A methionine at the very tip of the target chain marks one edge of the site examined here, on a Rieske domain-containing protein from Halomonas. The rest of the site consists mainly of strands, where valine and isoleucine side chains lie beside lysines. All structures are computed, and every statement about binding comes from a prediction for the interface, not from a measurement.

Target sequence, possibly one domain of the protein: MDIKSFNVNNPANVLITIPSENKRAIMYVNLDSLDIFNDKCKHRGGPIHLCYKDAENVDRCPWHDHKIKNRKKIDYITAVYIPSTGKLKIINNQDSDAPWPIKIIYNNLIEIRSLL

Starting binder, a 93-residue minibinder: SLEELYNELSRELSKKNMDMEELKRIFTKIIKAAIKSKTYKFLPEVLQDYKDDLVKRYKSSSFSEEEDKKIKAAIKELDNVIDFFKKAIKKNQ

The binder meets the site with its first helix, its third helix and the loop preceding the third. In the first helix, Glu3 lies against target Ile36, and Tyr6 against target Thr78 and Val80. The loop residues Lys38, Thr39 and Phe42 gather around target Met1. In the third helix, Val46 and Tyr50 cover target Val80, while Glu45, Asp49 and Asp52 face target Lys87 and Lys89. All replacements are made in the binder. Each mutant is built from and compared with the best design so far, called the reference.

With tyrosine in place of Glu45, methionine in place of Val46 and glutamate in place of Asp49, the modelled complex seems far more loosely bound. In the reference, Glu45 rests on target Lys89, Val46 on target Val80, and Asp49 forms salt bridges with target Lys87 and Lys89. The mutant has no reliable placement on the target. Losing a negative charge and enlarging three neighbouring side chains may spoil the fit, but their effects cannot be separated.

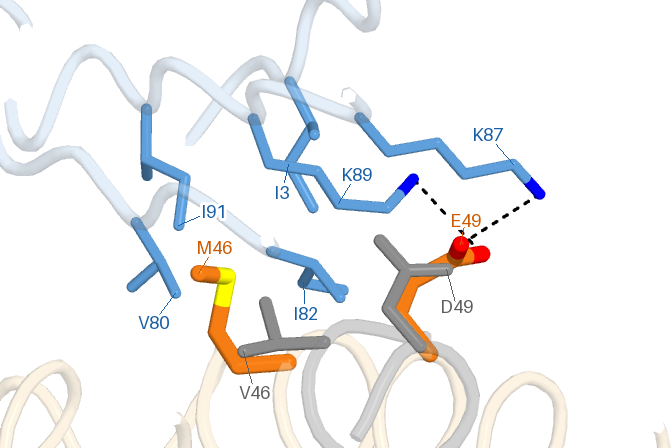
Glutamate at binder position 49 and methionine at 46 near target Val80, Lys87 and Lys89, with old side chains gray, new ones orange and target residues blue. Here and below, any dashes link polar atoms that lie close in one sampled model; only those that persist from model to model count as bonds in the text.

For threonine in place of Ser10, the predicted advantage goes to the mutant. The serine, in the first helix, has no lasting contact with the target, whereas threonine just grazes target Tyr81 and Pro83. Its extra methyl group may add a little nonpolar surface while the hydroxyl is retained, though so light a contact hardly explains the gain. Thr10 is carried forward in the new reference.

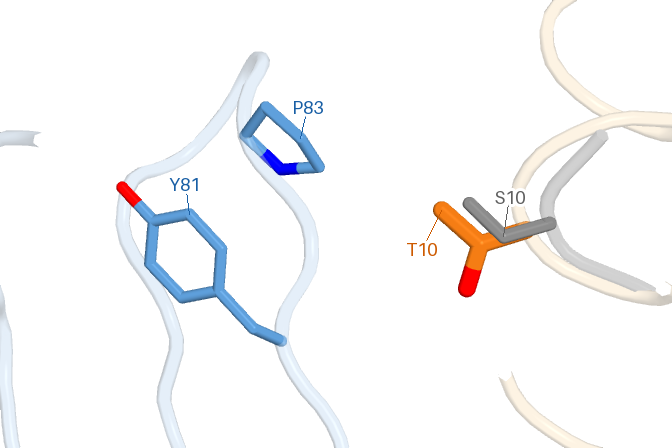
Threonine in place of binder Ser10, with target Tyr81 and Pro83.

Combining proline in place of Glu3, isoleucine in place of Tyr6 and glycine in place of Asp53 is strongly detrimental to predicted binding. Glu3 normally touches target Ile36 and hydrogen-bonds to the backbone of target Ala79, and Tyr6 covers target Thr78 and Val80. Asp53, in the third helix, contacts target Ile82 and Thr85 and hydrogen-bonds to target Ser84. No dependable complex emerges. Proline and glycine cannot supply these side-chain hydrogen bonds and isoleucine lacks the ring, so any of the three could contribute.

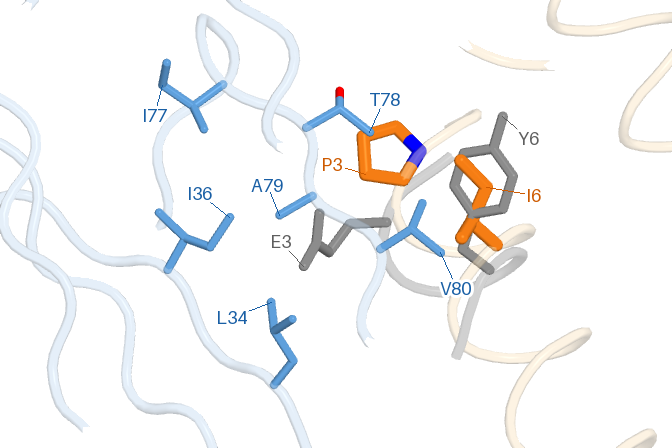
Proline at binder position 3 and isoleucine at 6, laid onto the earlier design's pose near target Ile36, Thr78, Ala79 and Val80.

The mutant with leucine in place of Tyr6, leucine in place of Phe42 and aspartate in place of Glu45 is predicted to perform far worse than the reference. Phe42 reaches from the loop to target Met1, Asp2, Ile3 and Ile91, and Glu45 lies against target Ile3 and Lys89. The mutant's position is uncertain. Each replacement keeps the broad character of a side chain but shrinks it, which suggests that hydrophobicity and charge are not enough without the appropriate shape.

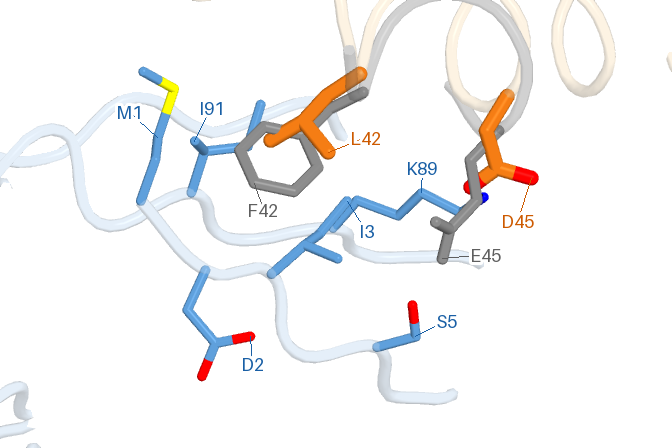
Leucine at binder position 42 and aspartate at 45, with target Met1, Ile3, Lys89 and Ile91.

With valine in place of Thr10, valine in place of Phe42 and lysine in place of Glu45, the binder is expected to engage the target much less strongly. It has no well-defined pose. Valine at 10 removes a hydroxyl near target Tyr81 and Pro83, valine at 42 offers much less surface to target Ile3 and Ile91, and lysine brings a positive charge toward target Lys89. The last two are plausible causes, but neither is isolated here.

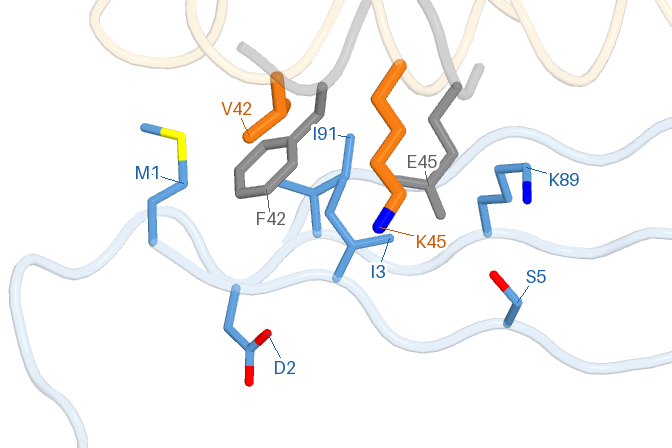
Valine at binder position 42 and lysine at 45, with target Met1, Ile3, Lys89 and Ile91.

With arginine in place of Glu45 alone, the predicted complex seems more loosely bound. Glutamate sits against target Ile3 and Lys89, while arginine only brushes them. Repulsion from the lysine probably keeps the new side chain from settling, so a negative charge appears useful here even without a steady salt bridge.

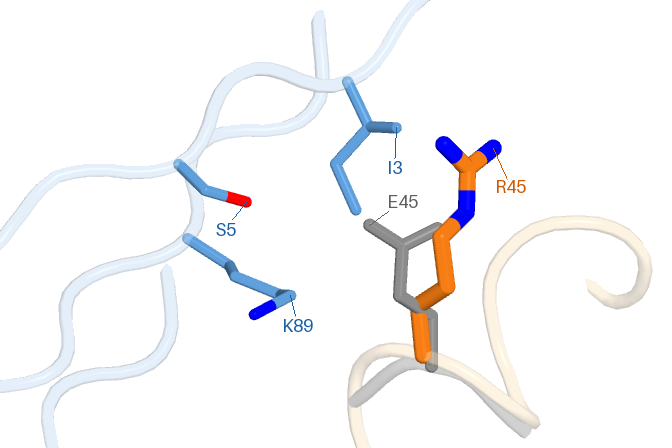
Arginine in place of binder Glu45, with target Ile3 and Lys89.

For tryptophan in place of Tyr50, the computed comparison favors the reference. Tyrosine spans target Val80 and Ile82, but tryptophan keeps only Ile82. Contacts appear elsewhere: binder Glu4 forms a salt bridge with target Lys73, Thr10 settles on target Pro83, and Asp49 meets target Ile82. These gains do not compensate. The double ring may be too bulky to lie across both target side chains.

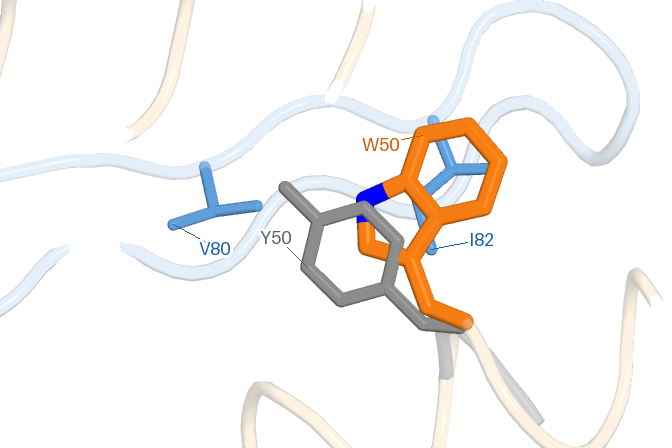
Tryptophan in place of binder Tyr50, with target Val80 and Ile82.

Introducing valine in place of Met20, histidine in place of Tyr50 and leucine in place of Lys91 is very unfavorable for predicted binding. Of the original residues, only Tyr50 has steady target contacts, with Val80 and Ile82; Met20 and Lys91 belong to the binder's second and fourth helices. The mutant cannot be placed with confidence. The cause could lie at the interface or within the binder's own fold, and the contacts do not distinguish the two.

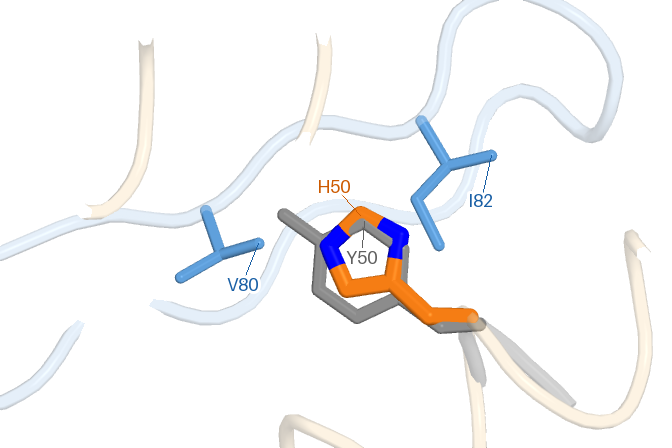
Histidine in place of binder Tyr50, with target Val80 and Ile82.

The mutant carrying only leucine in place of Tyr6 performs far worse than the reference in the prediction. The tyrosine ring lies over target Thr78 and Val80, and with leucine no credible pose remains. A branched aliphatic side chain apparently cannot stand in for a broad, flat ring on this strand. This replacement alone could account for the poor result of the earlier triple mutant containing it.

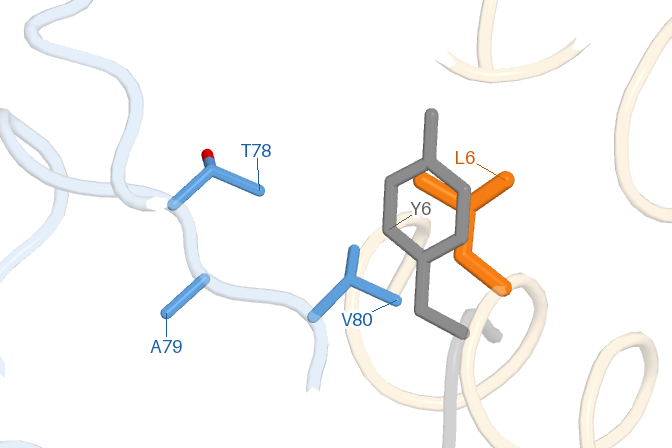
Leucine in place of binder Tyr6, with target Thr78, Ala79 and Val80.

With isoleucine in place of Tyr6, tyrosine in place of Ser37 and glutamine in place of Asp53, the binder is predicted to engage the target far less strongly. Again the arrangement of the complex is unresolved. The mutant loses the ring over target Thr78 and Val80, gains bulk where Ser37 skims target Met1, and alters the hydrogen-bond partner of target Ser84. Given the leucine result, position 6 is a likely contributor, although the other two are not cleared.

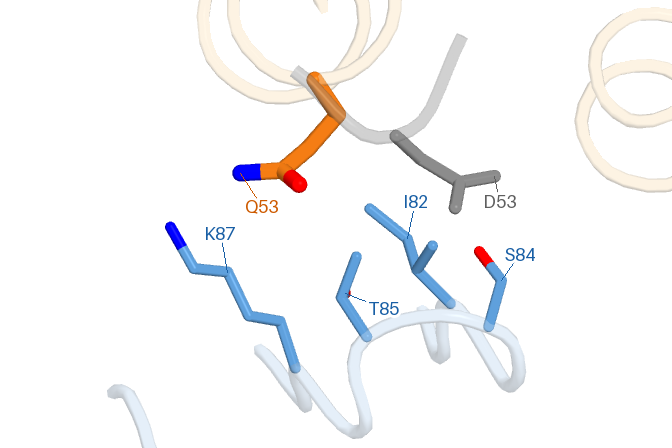
Glutamine in place of binder Asp53, with target Ile82, Ser84 and Thr85.

With phenylalanine in place of Tyr6, the modelled complex seems less tightly bound. The ring still covers target Thr78 and Val80, but binder Lys38 loses its contact with target Met1. The decline is smaller than with leucine, suggesting that the ring does much of the work. The hydroxyl also appears to help, though no hydrogen bond to the target explains why.

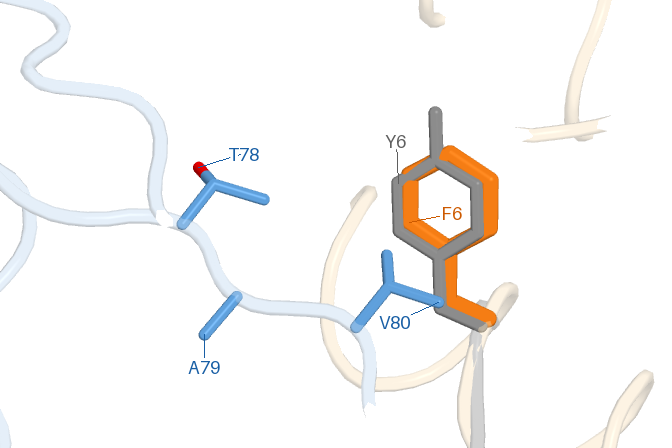
Phenylalanine in place of binder Tyr6, with target Thr78, Ala79 and Val80.

For proline in place of Asp49, the reference holds a large predicted advantage. In the reference, the aspartate rests against target Lys87 and forms a salt bridge with target Lys89. The mutant yields no trustworthy pose. Proline both removes the charge and tends to break a helix, so the loss may reflect electrostatics, distortion of the third helix, or both.

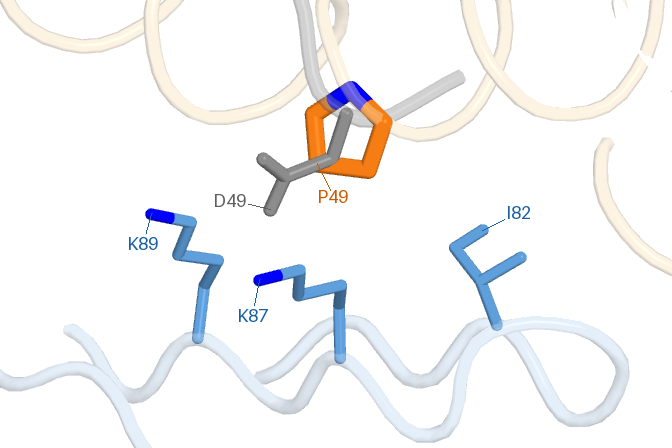
Proline in place of binder Asp49, with target Ile82, Lys87 and Lys89.

Alanine in place of Ser37 is detrimental to predicted binding. Both side chains, at the end of the second helix, make only glancing contact with target Met1, so the interface does not explain the difference. The serine hydroxyl might help shape the adjoining binder loop.

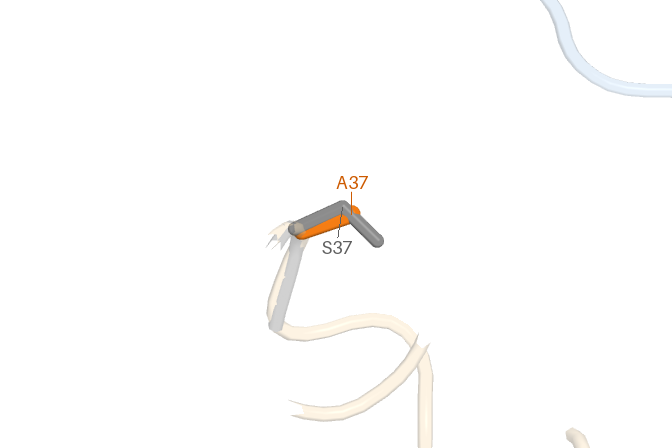
Alanine in place of binder Ser37, with no target residue close enough to be drawn.

The mutant with serine in place of Phe42 is computed to perform much worse than the reference. Phenylalanine draws together target Met1, Asp2, Ile3 and Ile91, and with serine the binder finds no convincing position. A small polar side chain presumably leaves this largely nonpolar patch uncovered. That reading also fits the earlier mutants with leucine or valine here, although they carry other replacements.

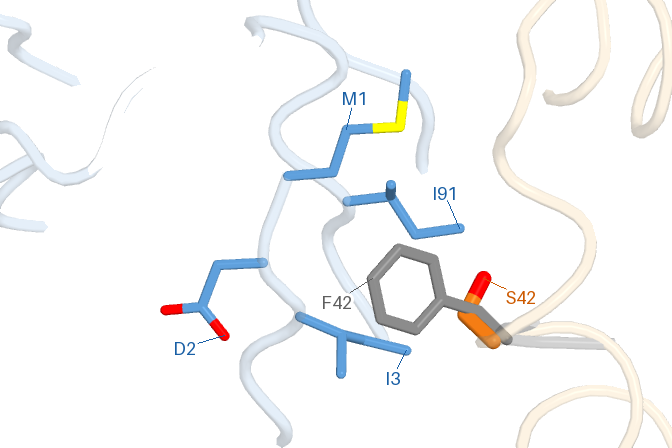
Serine in place of binder Phe42, laid onto the earlier design's pose near target Met1, Asp2, Ile3 and Ile91.

With glutamine in place of Glu3, glycine in place of Lys38 and leucine in place of Thr39, the binder is expected to engage the target more strongly. Gln3 keeps the contact with target Ile36 and the hydrogen bond to the backbone of target Ala79, and now also packs against that alanine. Gly38 gives up most of the lysine's contact with target Met1, while Leu39 retains Met1 and reaches target Asn93. An amide suits a backbone partner, leucine suits methionine, and glycine may relax the loop, but none can be credited individually. All three enter the new reference.

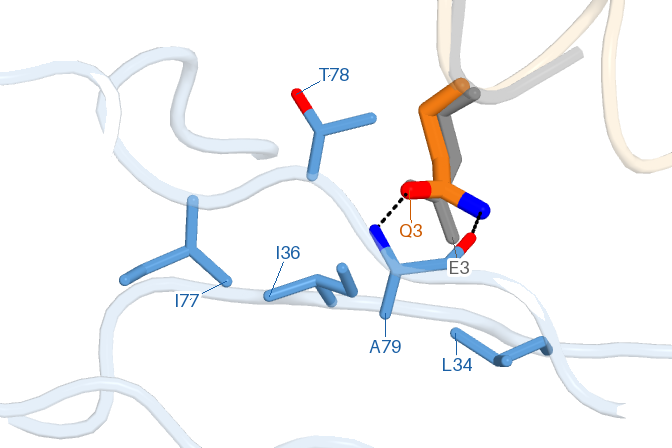
Glutamine in place of binder Glu3, with target Ile36, Thr78 and Ala79.

With lysine in place of Glu45, tyrosine in place of Asp49 and glutamate in place of Asp53, the predicted complex seems much more loosely bound. No reliable pose is obtained. The first two replacements strip negative charge from the surface facing target Lys87 and Lys89, including the acid that forms a salt bridge with Lys89. The third lengthens the side chain bonded to target Ser84. Charge mismatch is a reasonable inference, consistent with the arginine mutant, but is not isolated.

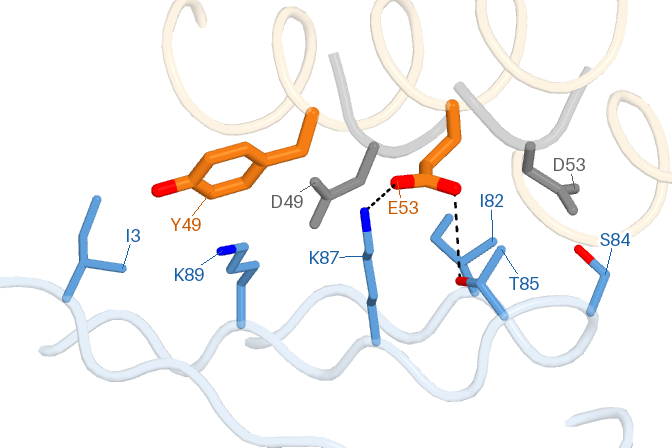
Tyrosine at binder position 49 and glutamate at 53, with target Ile82, Ser84, Lys87 and Lys89.

For serine in place of Tyr6, tyrosine in place of Leu39 and glutamate in place of Asp52, the prediction heavily favors the reference. There, Tyr6 covers target Thr78 and Val80, Leu39 meets target Met1 and Asn93, and Asp52 only grazes target Lys87. The mutant's placement is undetermined. Loss of the ring at position 6 could be sufficient, so little can be concluded about the other two replacements.

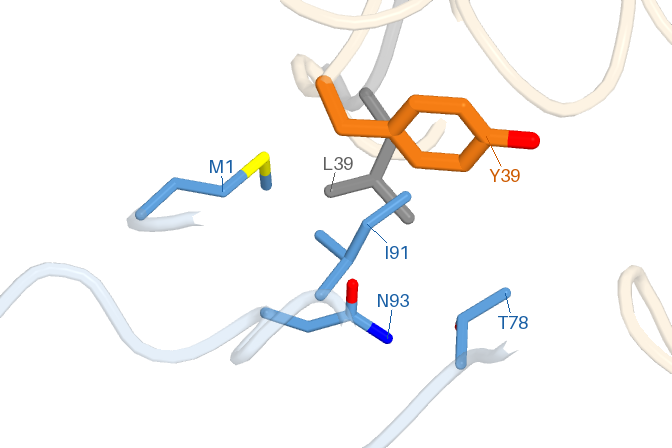
Tyrosine in place of binder Leu39, with target Met1, Ile91 and Asn93.

Histidine in place of Tyr50, on its own, is beneficial for predicted binding. The smaller ring keeps both target Val80 and Ile82. Elsewhere, binder Gln3 gains target Thr78, Asn7 gains target Leu34 and Val46 gains target Lys89, while Leu2 loses target Thr78 and Glu45 loses target Ile3. A compact ring may let the helices settle differently against the strands, which fits the poorer result with tryptophan. The earlier mutant containing this histidine may therefore have suffered from its other replacements, although it was built on a different reference. His50 is retained.

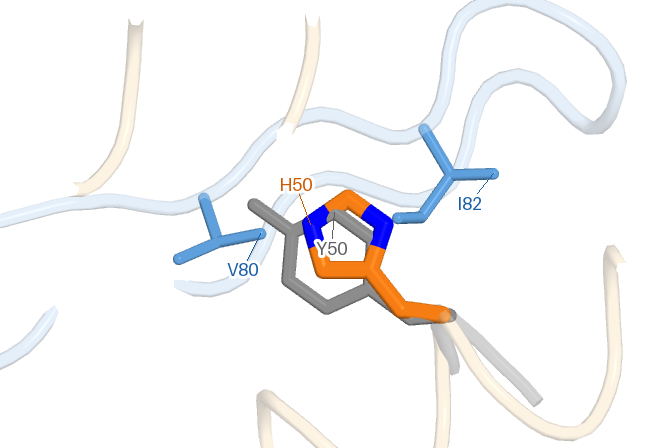
Histidine in place of binder Tyr50, with target Val80 and Ile82.

This last mutant is the best design overall. It differs from the start by Gln3, Thr10, Gly38, Leu39 and His50, has a confidently modelled interface, and is predicted to bind far better than the starting binder.

Final binder: SLQELYNELTRELSKKNMDMEELKRIFTKIIKAAIKSGLYKFLPEVLQDHKDDLVKRYKSSSFSEEEDKKIKAAIKELDNVIDFFKKAIKKNQ

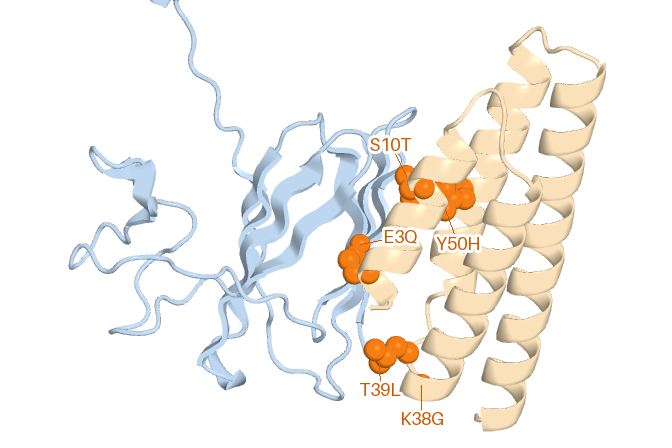
The whole final complex, with the target pale blue, the binder pale orange and side chains that differ from the start as orange spheres.

For this target, the predictions favor aromatic rings on the nonpolar patches: tyrosine at binder position 6 over target Thr78 and Val80, phenylalanine at 42 against target Met1, Ile3 and Ile91, and a compact histidine at 50 across target Val80 and Ile82. Beside these, they favor acidic Glu45 and Asp49 facing target Lys87 and Lys89. The best model also holds Val46 on target Val80 and Leu39 on target Met1, with hydrogen bonds from Gln3 and Asn7 to the target backbone at Ala79 and Leu34, and from Asp53 to target Ser84, though none of these is tested alone. At the margins, threonine is preferred to serine at 10, and serine to alanine at 37. The predictions argue against losing the ring at 6 or 42, enlarging the ring at 50, placing a positive charge at 45, and putting proline at 49 in the third helix.